# Mutating a nanobody against a DUF1330 domain-containing protein

A phenylalanine sits among a run of alanines on one helix of our target, a DUF1330 domain-containing protein. Charged side chains flank that stretch, and a strand lies alongside it.

The target sequence: MPKGYWVAHVDVDDMEIYKRYIAANAAPFAEYGARFLVRGGGRQTPEGQARARTVVIEFPSYEAALACYDSPGYQAAKALRDPVSTGDLVIIEGYDG

The starting binder, a 118-residue nanobody: EVQLVESGGGLVQPGGSLTLSCAASGFTSSIYYTAWYRQAPGKKRELVAGVSNEGYTSYMDSVKGRFTISRDNAKNSVYLQMNSLRAEDTAVYYCAAIRDEGYLRLYWGQGTLVTVSS

Numbering runs sequentially along each chain and follows no antibody scheme. All structures and binding effects here are computed predictions, not experimental findings.

## Round 1: R105L and L106N

R105L with L106N appeared highly detrimental to predicted binding. In the starting CDR3, R105 had no stable target contact and L106 only grazed the target's A30 and E31. The variant could not be placed reliably, and such sparse contacts do not explain why.

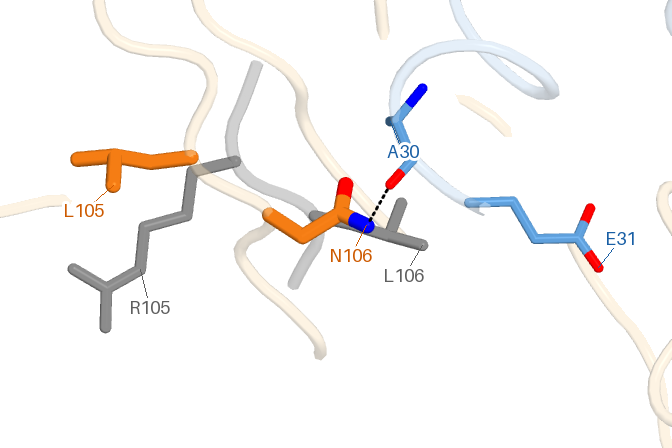
R105L and L106N near target A30 and E31, with old side chains in gray, new ones in orange and target residues in blue. Throughout, dashed lines are the polar contacts of just the one model drawn; some don't hold up in repeat predictions, and the text doesn't count them.

## Round 2: G102Q and L106M

The binder was altered by G102Q and L106M, and its predicted grip tightened. In CDR3, G102 had only brushed target R35, whereas Q102 paired its backbone with that of target F36 and hydrogen-bonded to it through the side chain too. M106 settled against target A27 and A30, and binder E101 gained a salt bridge and a backbone hydrogen bond with target R39.

Some contacts went, including hydrogen bonds from binder Y37 to target E31 and from binder L104 to target A34. Better anchoring of CDR3 may have outweighed them. Both mutations were carried forward.

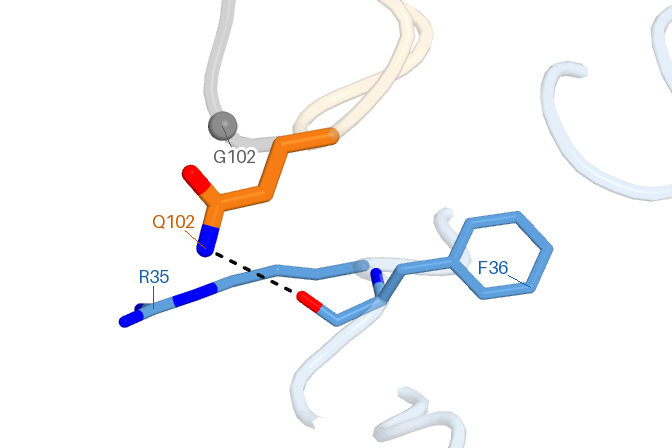
G102Q beside target R35 and F36.

## Round 3: Y32H

Predicted binding after Y32H was worse than that of the best design so far. The CDR1 tyrosine had hydrogen-bonded to target R39, while histidine merely skimmed target A26. The shorter side chain probably could not reach the arginine.

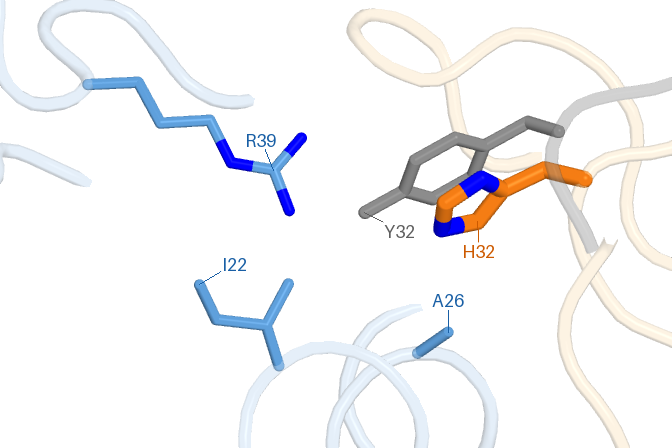
Y32H with target I22, A26 and R39.

## Round 4: Y32M and E101S

Y32M with E101S appeared very damaging to modelled binding. Both original residues had held target R39, Y32 by a hydrogen bond and E101 by a salt bridge, and the variant had no convincing placement. Removing the hydroxyl and the negative charge together plausibly left that arginine without side-chain partners.

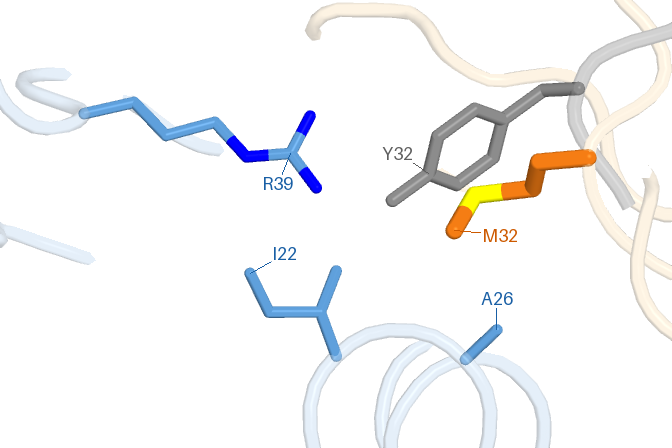
Y32M with target I22, A26 and R39.

## Round 5: S52F

The binder received S52F, and its predicted hold loosened sharply. The small CDR2 serine had rested against target A23. With phenylalanine, no dependable complex emerged, suggesting too little room for a ring so close to the helix.

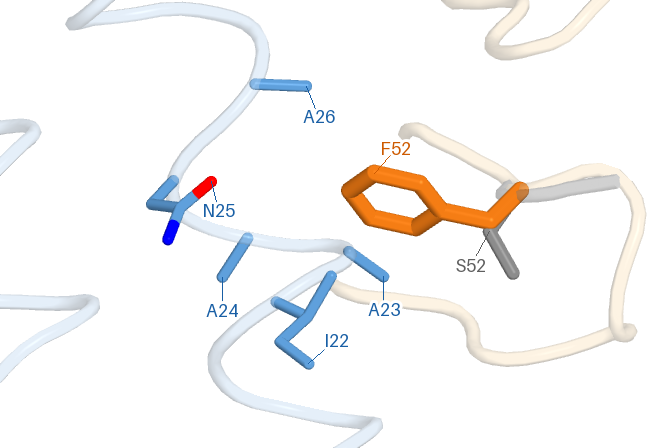
S52F laid onto the earlier design's pose, beside target residues I22 to A26.

## Round 6: S52M

After S52M, computed binding fell below that of the best design so far. Methionine kept the contact with target A23 and added I22, but binder Y56 came away from target R20. A flexible chain may fit here more easily than a ring while still disturbing its neighbors.

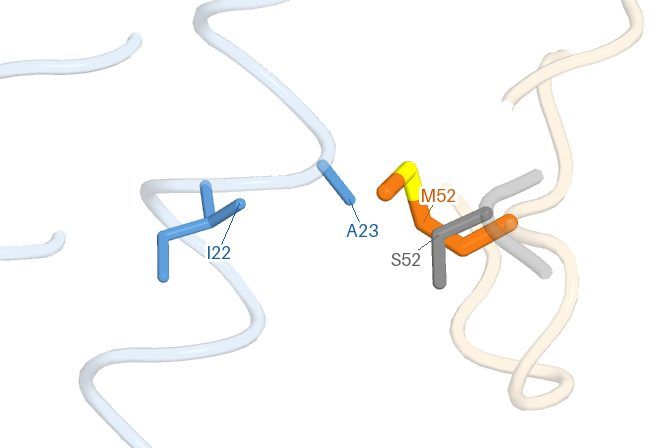
S52M against target I22 and A23.

## Round 7: Y32M and Y56N

Y32M with Y56N appeared strongly detrimental to predicted binding. Y56 in CDR2 had lain across target E16, K19 and R20 and hydrogen-bonded to E16, while Y32 had bonded to target R39. The variant found no reliable orientation. Asparagine is probably too short to cover those long side chains, though either mutation could be responsible.

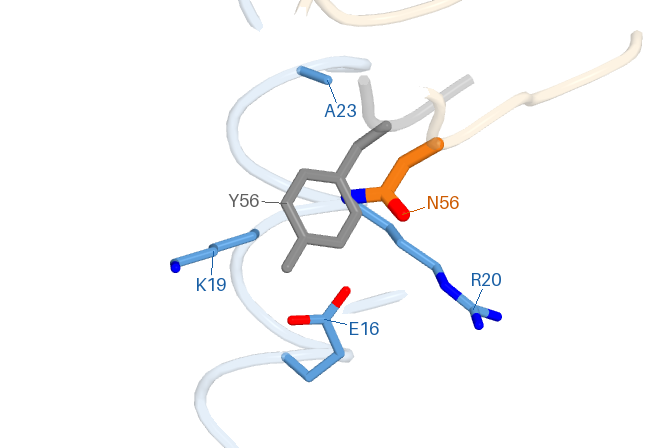
Y56N with target E16, K19, R20 and A23.

## Round 8: Y33W and E101Y

The binder was changed by Y33W and E101Y, and its expected grip stayed about as it was. In CDR1, W33 kept tyrosine's contacts with target A26 and A27, adding packing on A23 and a hydrogen bond to its backbone. Y101 traded glutamate's polar bonds with target R39 for packing against F36 and R39. Gains and losses may have cancelled, and neither mutation was kept.

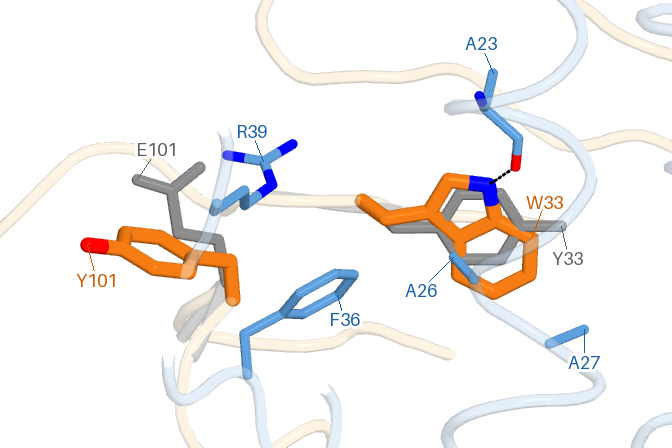
Y33W and E101Y with target A23, A26, A27, F36 and R39.

## Round 9: Y56E and M106Y

Modelled binding after Y56E and M106Y was weaker than that of the best design so far. E56 lost tyrosine's hold on target E16, K19 and R20. The binder also sat differently, with Y106 against target I22, A23 and A26 and hydrogen-bonded to I22 and N25, whereas methionine had covered A27 and A30. These new contacts apparently did not make up for the old arrangement.

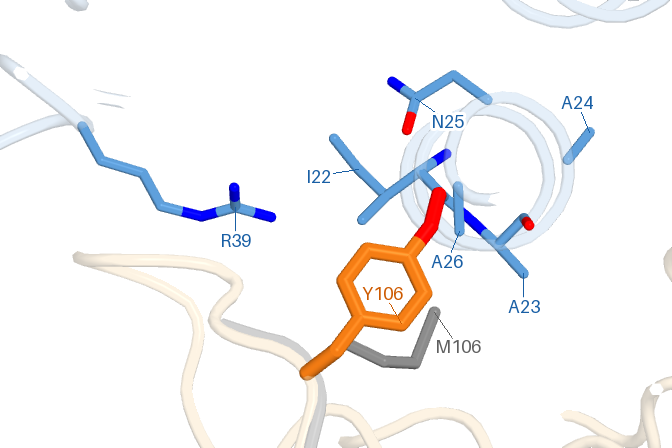
M106Y near target I22 to A26 and R39, with the old binder laid onto the new pose.

## Round 10: S58F

S58F appeared highly beneficial to predicted binding. This CDR2 serine had hardly reached target A24. Phenylalanine packed against it and extended to A76, A77 and L80 on another target helix, probably burying nonpolar surface that serine had left open.

Elsewhere, binder Y37 regained its hydrogen bond to target E31, binder Y32 exchanged its bond to target R39 for packing on A26, and binder E54 lost a salt bridge to target K19. S58F was carried forward.

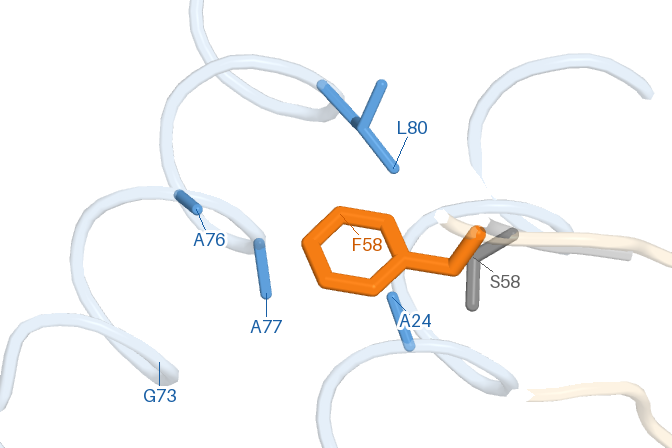
S58F with target A24, G73, A76, A77 and L80.

## Round 11: I98L

The binder was altered by I98L, and its computed grip loosened greatly. Both isomers packed on target A26 and A30 from CDR3, but with leucine, binder Y32 and L104 lost target A26 and binder F58 lost target A77. Isoleucine branches closer to the backbone, and that shape may help seat the surrounding side chains.

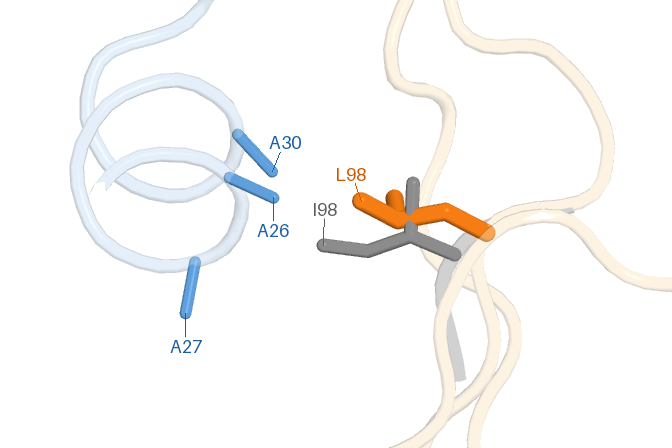
I98L over target A26, A27 and A30.

## Round 12: S52F and Y103E

Predicted binding after S52F and Y103E was far worse than that of the best design so far. S52 had lightly touched target A23, and Y103 in CDR3 had leaned on target R35. No trustworthy placement was found. S52F alone had done the same in round 5, so this says little about glutamate at 103.

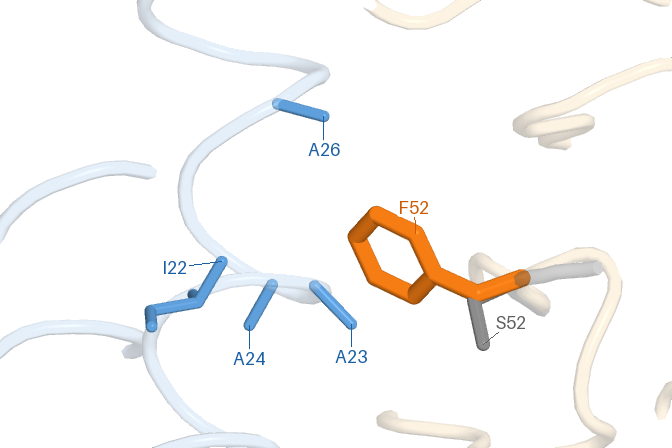
S52F laid onto the earlier design's pose, near target I22, A23, A24 and A26.

## Round 13: Y33V and M106Y

Y33V with M106Y appeared detrimental to modelled binding. Valine kept target A26 but lost A23. Y106 hydrogen-bonded to the backbone of target A27 and E31, yet binder Y37 lost its bond to E31 and binder F58 slipped off target A76 and A77. Shrinking one side chain while enlarging another may have shifted the fit along the helix.

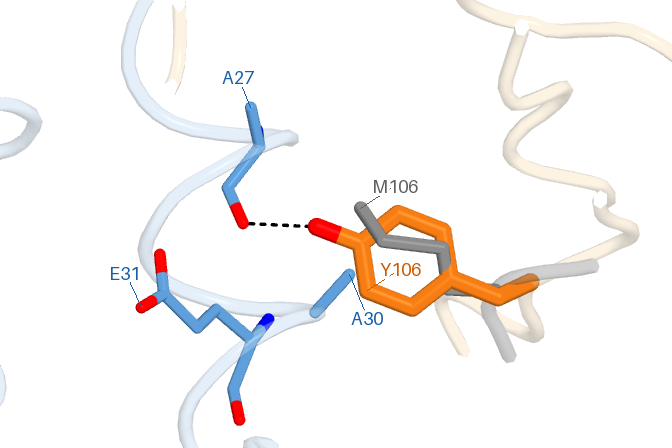
M106Y beside target A27, A30 and E31.

## Round 14: F58M and L104F

The binder took on F58M and L104F, and its predicted hold strengthened. In CDR3, F104 met the same target residues as leucine had: A26, F29, A30, A34 and F36. M58 retained only target A24, and binder Y56 lost its hydrogen bond to target E16.

A ring at 104 may fill the space beside the target's phenylalanines more fully, but neither mutation was tested alone. Both were carried forward.

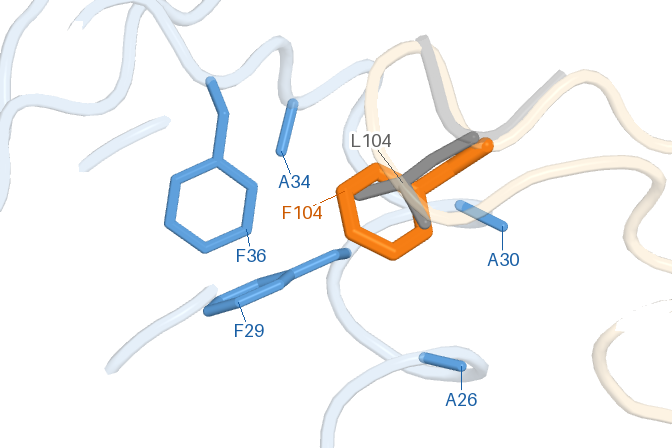
L104F among target A26, F29, A30, A34 and F36.

## Round 15: Y33V and R105I

After Y33V and R105I, expected binding was poorer than that of the best design so far. Valine touched target A23 and A26 but lacked tyrosine's contact with A24. Position 105 made no lasting contact before or after. Reduced coverage of the helix is a plausible cause, although an indirect effect of R105I remains possible.

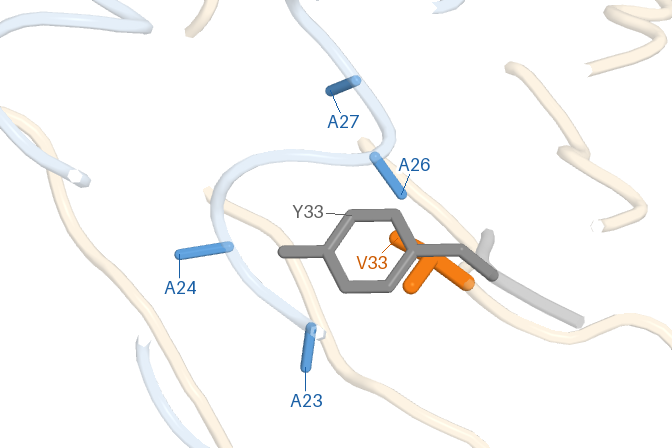
Y33V facing target A23, A24, A26 and A27.

## Round 16: M58L and F104Y

M58L with F104Y appeared inconsequential for predicted binding. L58 kept target A24 and added A76, while Y104 kept phenylalanine's contacts except for target A34. The pair preserved a nonpolar chain at 58 and a ring at 104, which may be why so little changed. It was not kept.

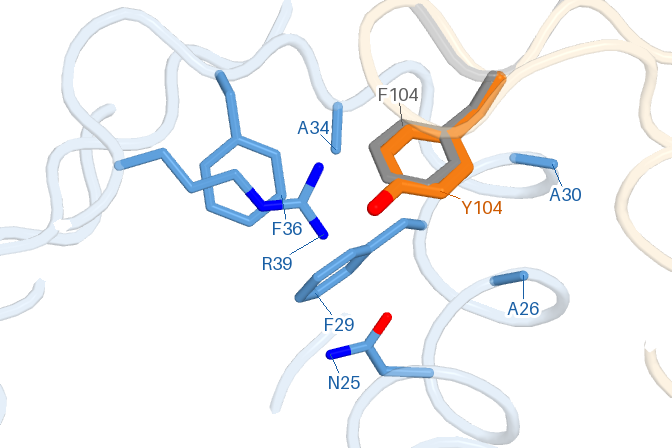
F104Y among target A26, F29, A30, A34 and F36.

## Round 17: Y33V and M106Y

The binder, now carrying M58 and F104, was altered by Y33V and M106Y, and its modelled grip loosened severely. V33 held only target A26, giving up A23 and A24. Y106 stayed on target A30 and bonded to the backbone of A27, but binder Y37 lost both its packing and its hydrogen bond with target E31. As in round 13, the new tyrosine may have crowded this framework contact.

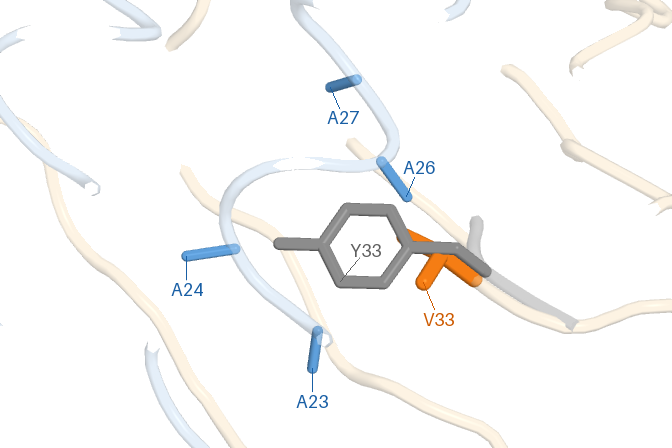
Y33V with target A23, A24, A26 and A27.

## Round 18: S52L and I98K

Computed binding after S52L and I98K was far below that of the best design so far. I98 had covered target A26, A27 and A30, and S52 had just reached target A23. The variant had no credible binding arrangement. Lysine would bring a charge onto alanines that cannot balance it, and leucine probably added unwelcome bulk at 52.

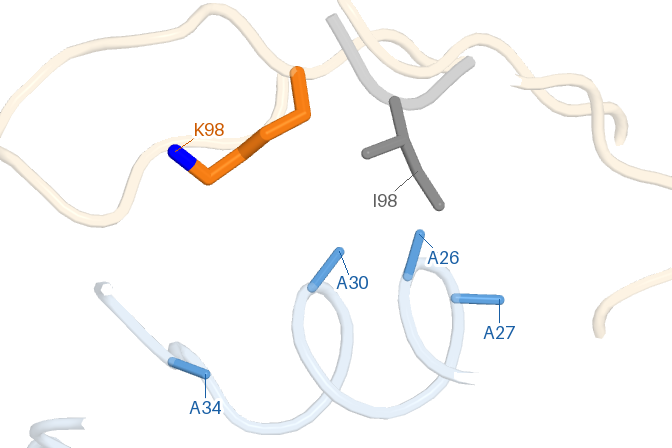
I98K near target A26, A27, A30 and A34.

## Round 19: E101Y and Y103W

E101Y with Y103W appeared harmful to predicted binding. W103 lay against target R35 as tyrosine had. Y101 preserved the packing and backbone hydrogen bond with target R39 but could not form the salt bridge. That loss may have mattered here and been offset by Y33W in round 8, though Y103W could also have contributed.

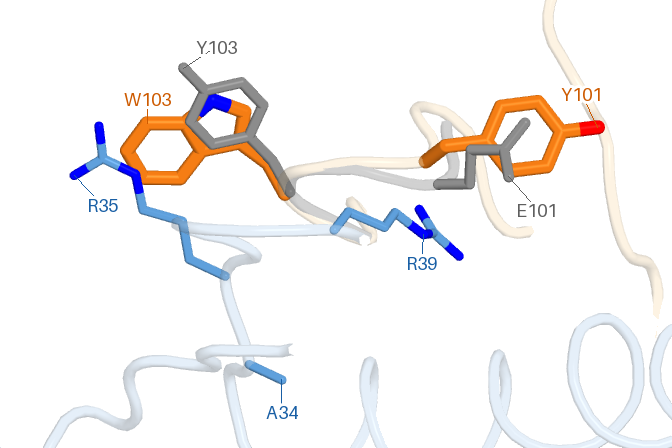
E101Y and Y103W beside target A34, R35 and R39.

## S58M, G102Q, L104F and L106M together

The best design overall came from round 14. It was predicted to bind far better than the start, and its interface was modelled with confidence.

Its sequence: EVQLVESGGGLVQPGGSLTLSCAASGFTSSIYYTAWYRQAPGKKRELVAGVSNEGYTMYMDSVKGRFTISRDNAKNSVYLQMNSLRAEDTAVYYCAAIRDEQYFRMYWGQGTLVTVSS

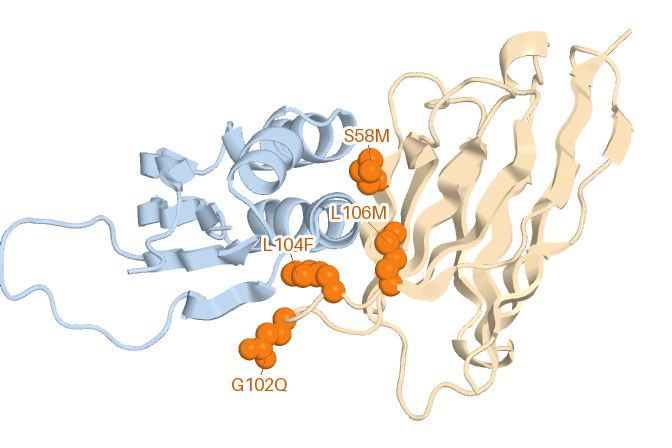
The whole final complex, with the target in pale blue, the binder in pale orange and side chains that differ from the start as orange spheres.

## What this target wants from a binder

The predictions favor covering the target's alanine-rich helix, from A23 to A30, with substantial nonpolar or aromatic side chains. Alanines barely protrude, so the binder probably has to supply the shape: a large ring at 33, isoleucine at 98, methionine at 106 and an aromatic at 104 beside target F29 and F36. At 58, phenylalanine far outperformed serine, and methionine or leucine served alongside a ring at 104. From the framework, L47 rested on target A27, and M60 on target P72, G73 and A76.

Around that center, the favored designs paired binder E101 with target R39, binder Q102 with the backbone of target F36, and binder Y37 with target E31. Binder tyrosines also lay along long basic side chains, Y56 on target K19 and R20 and Y103 on target R35.

The predictions argue against bulk at binder position 52, histidine at 32 and even leucine at 98. Valine at 33, tyrosine at 106 and replacements of Y56 or R105 also fared poorly, though each was tried only in combination.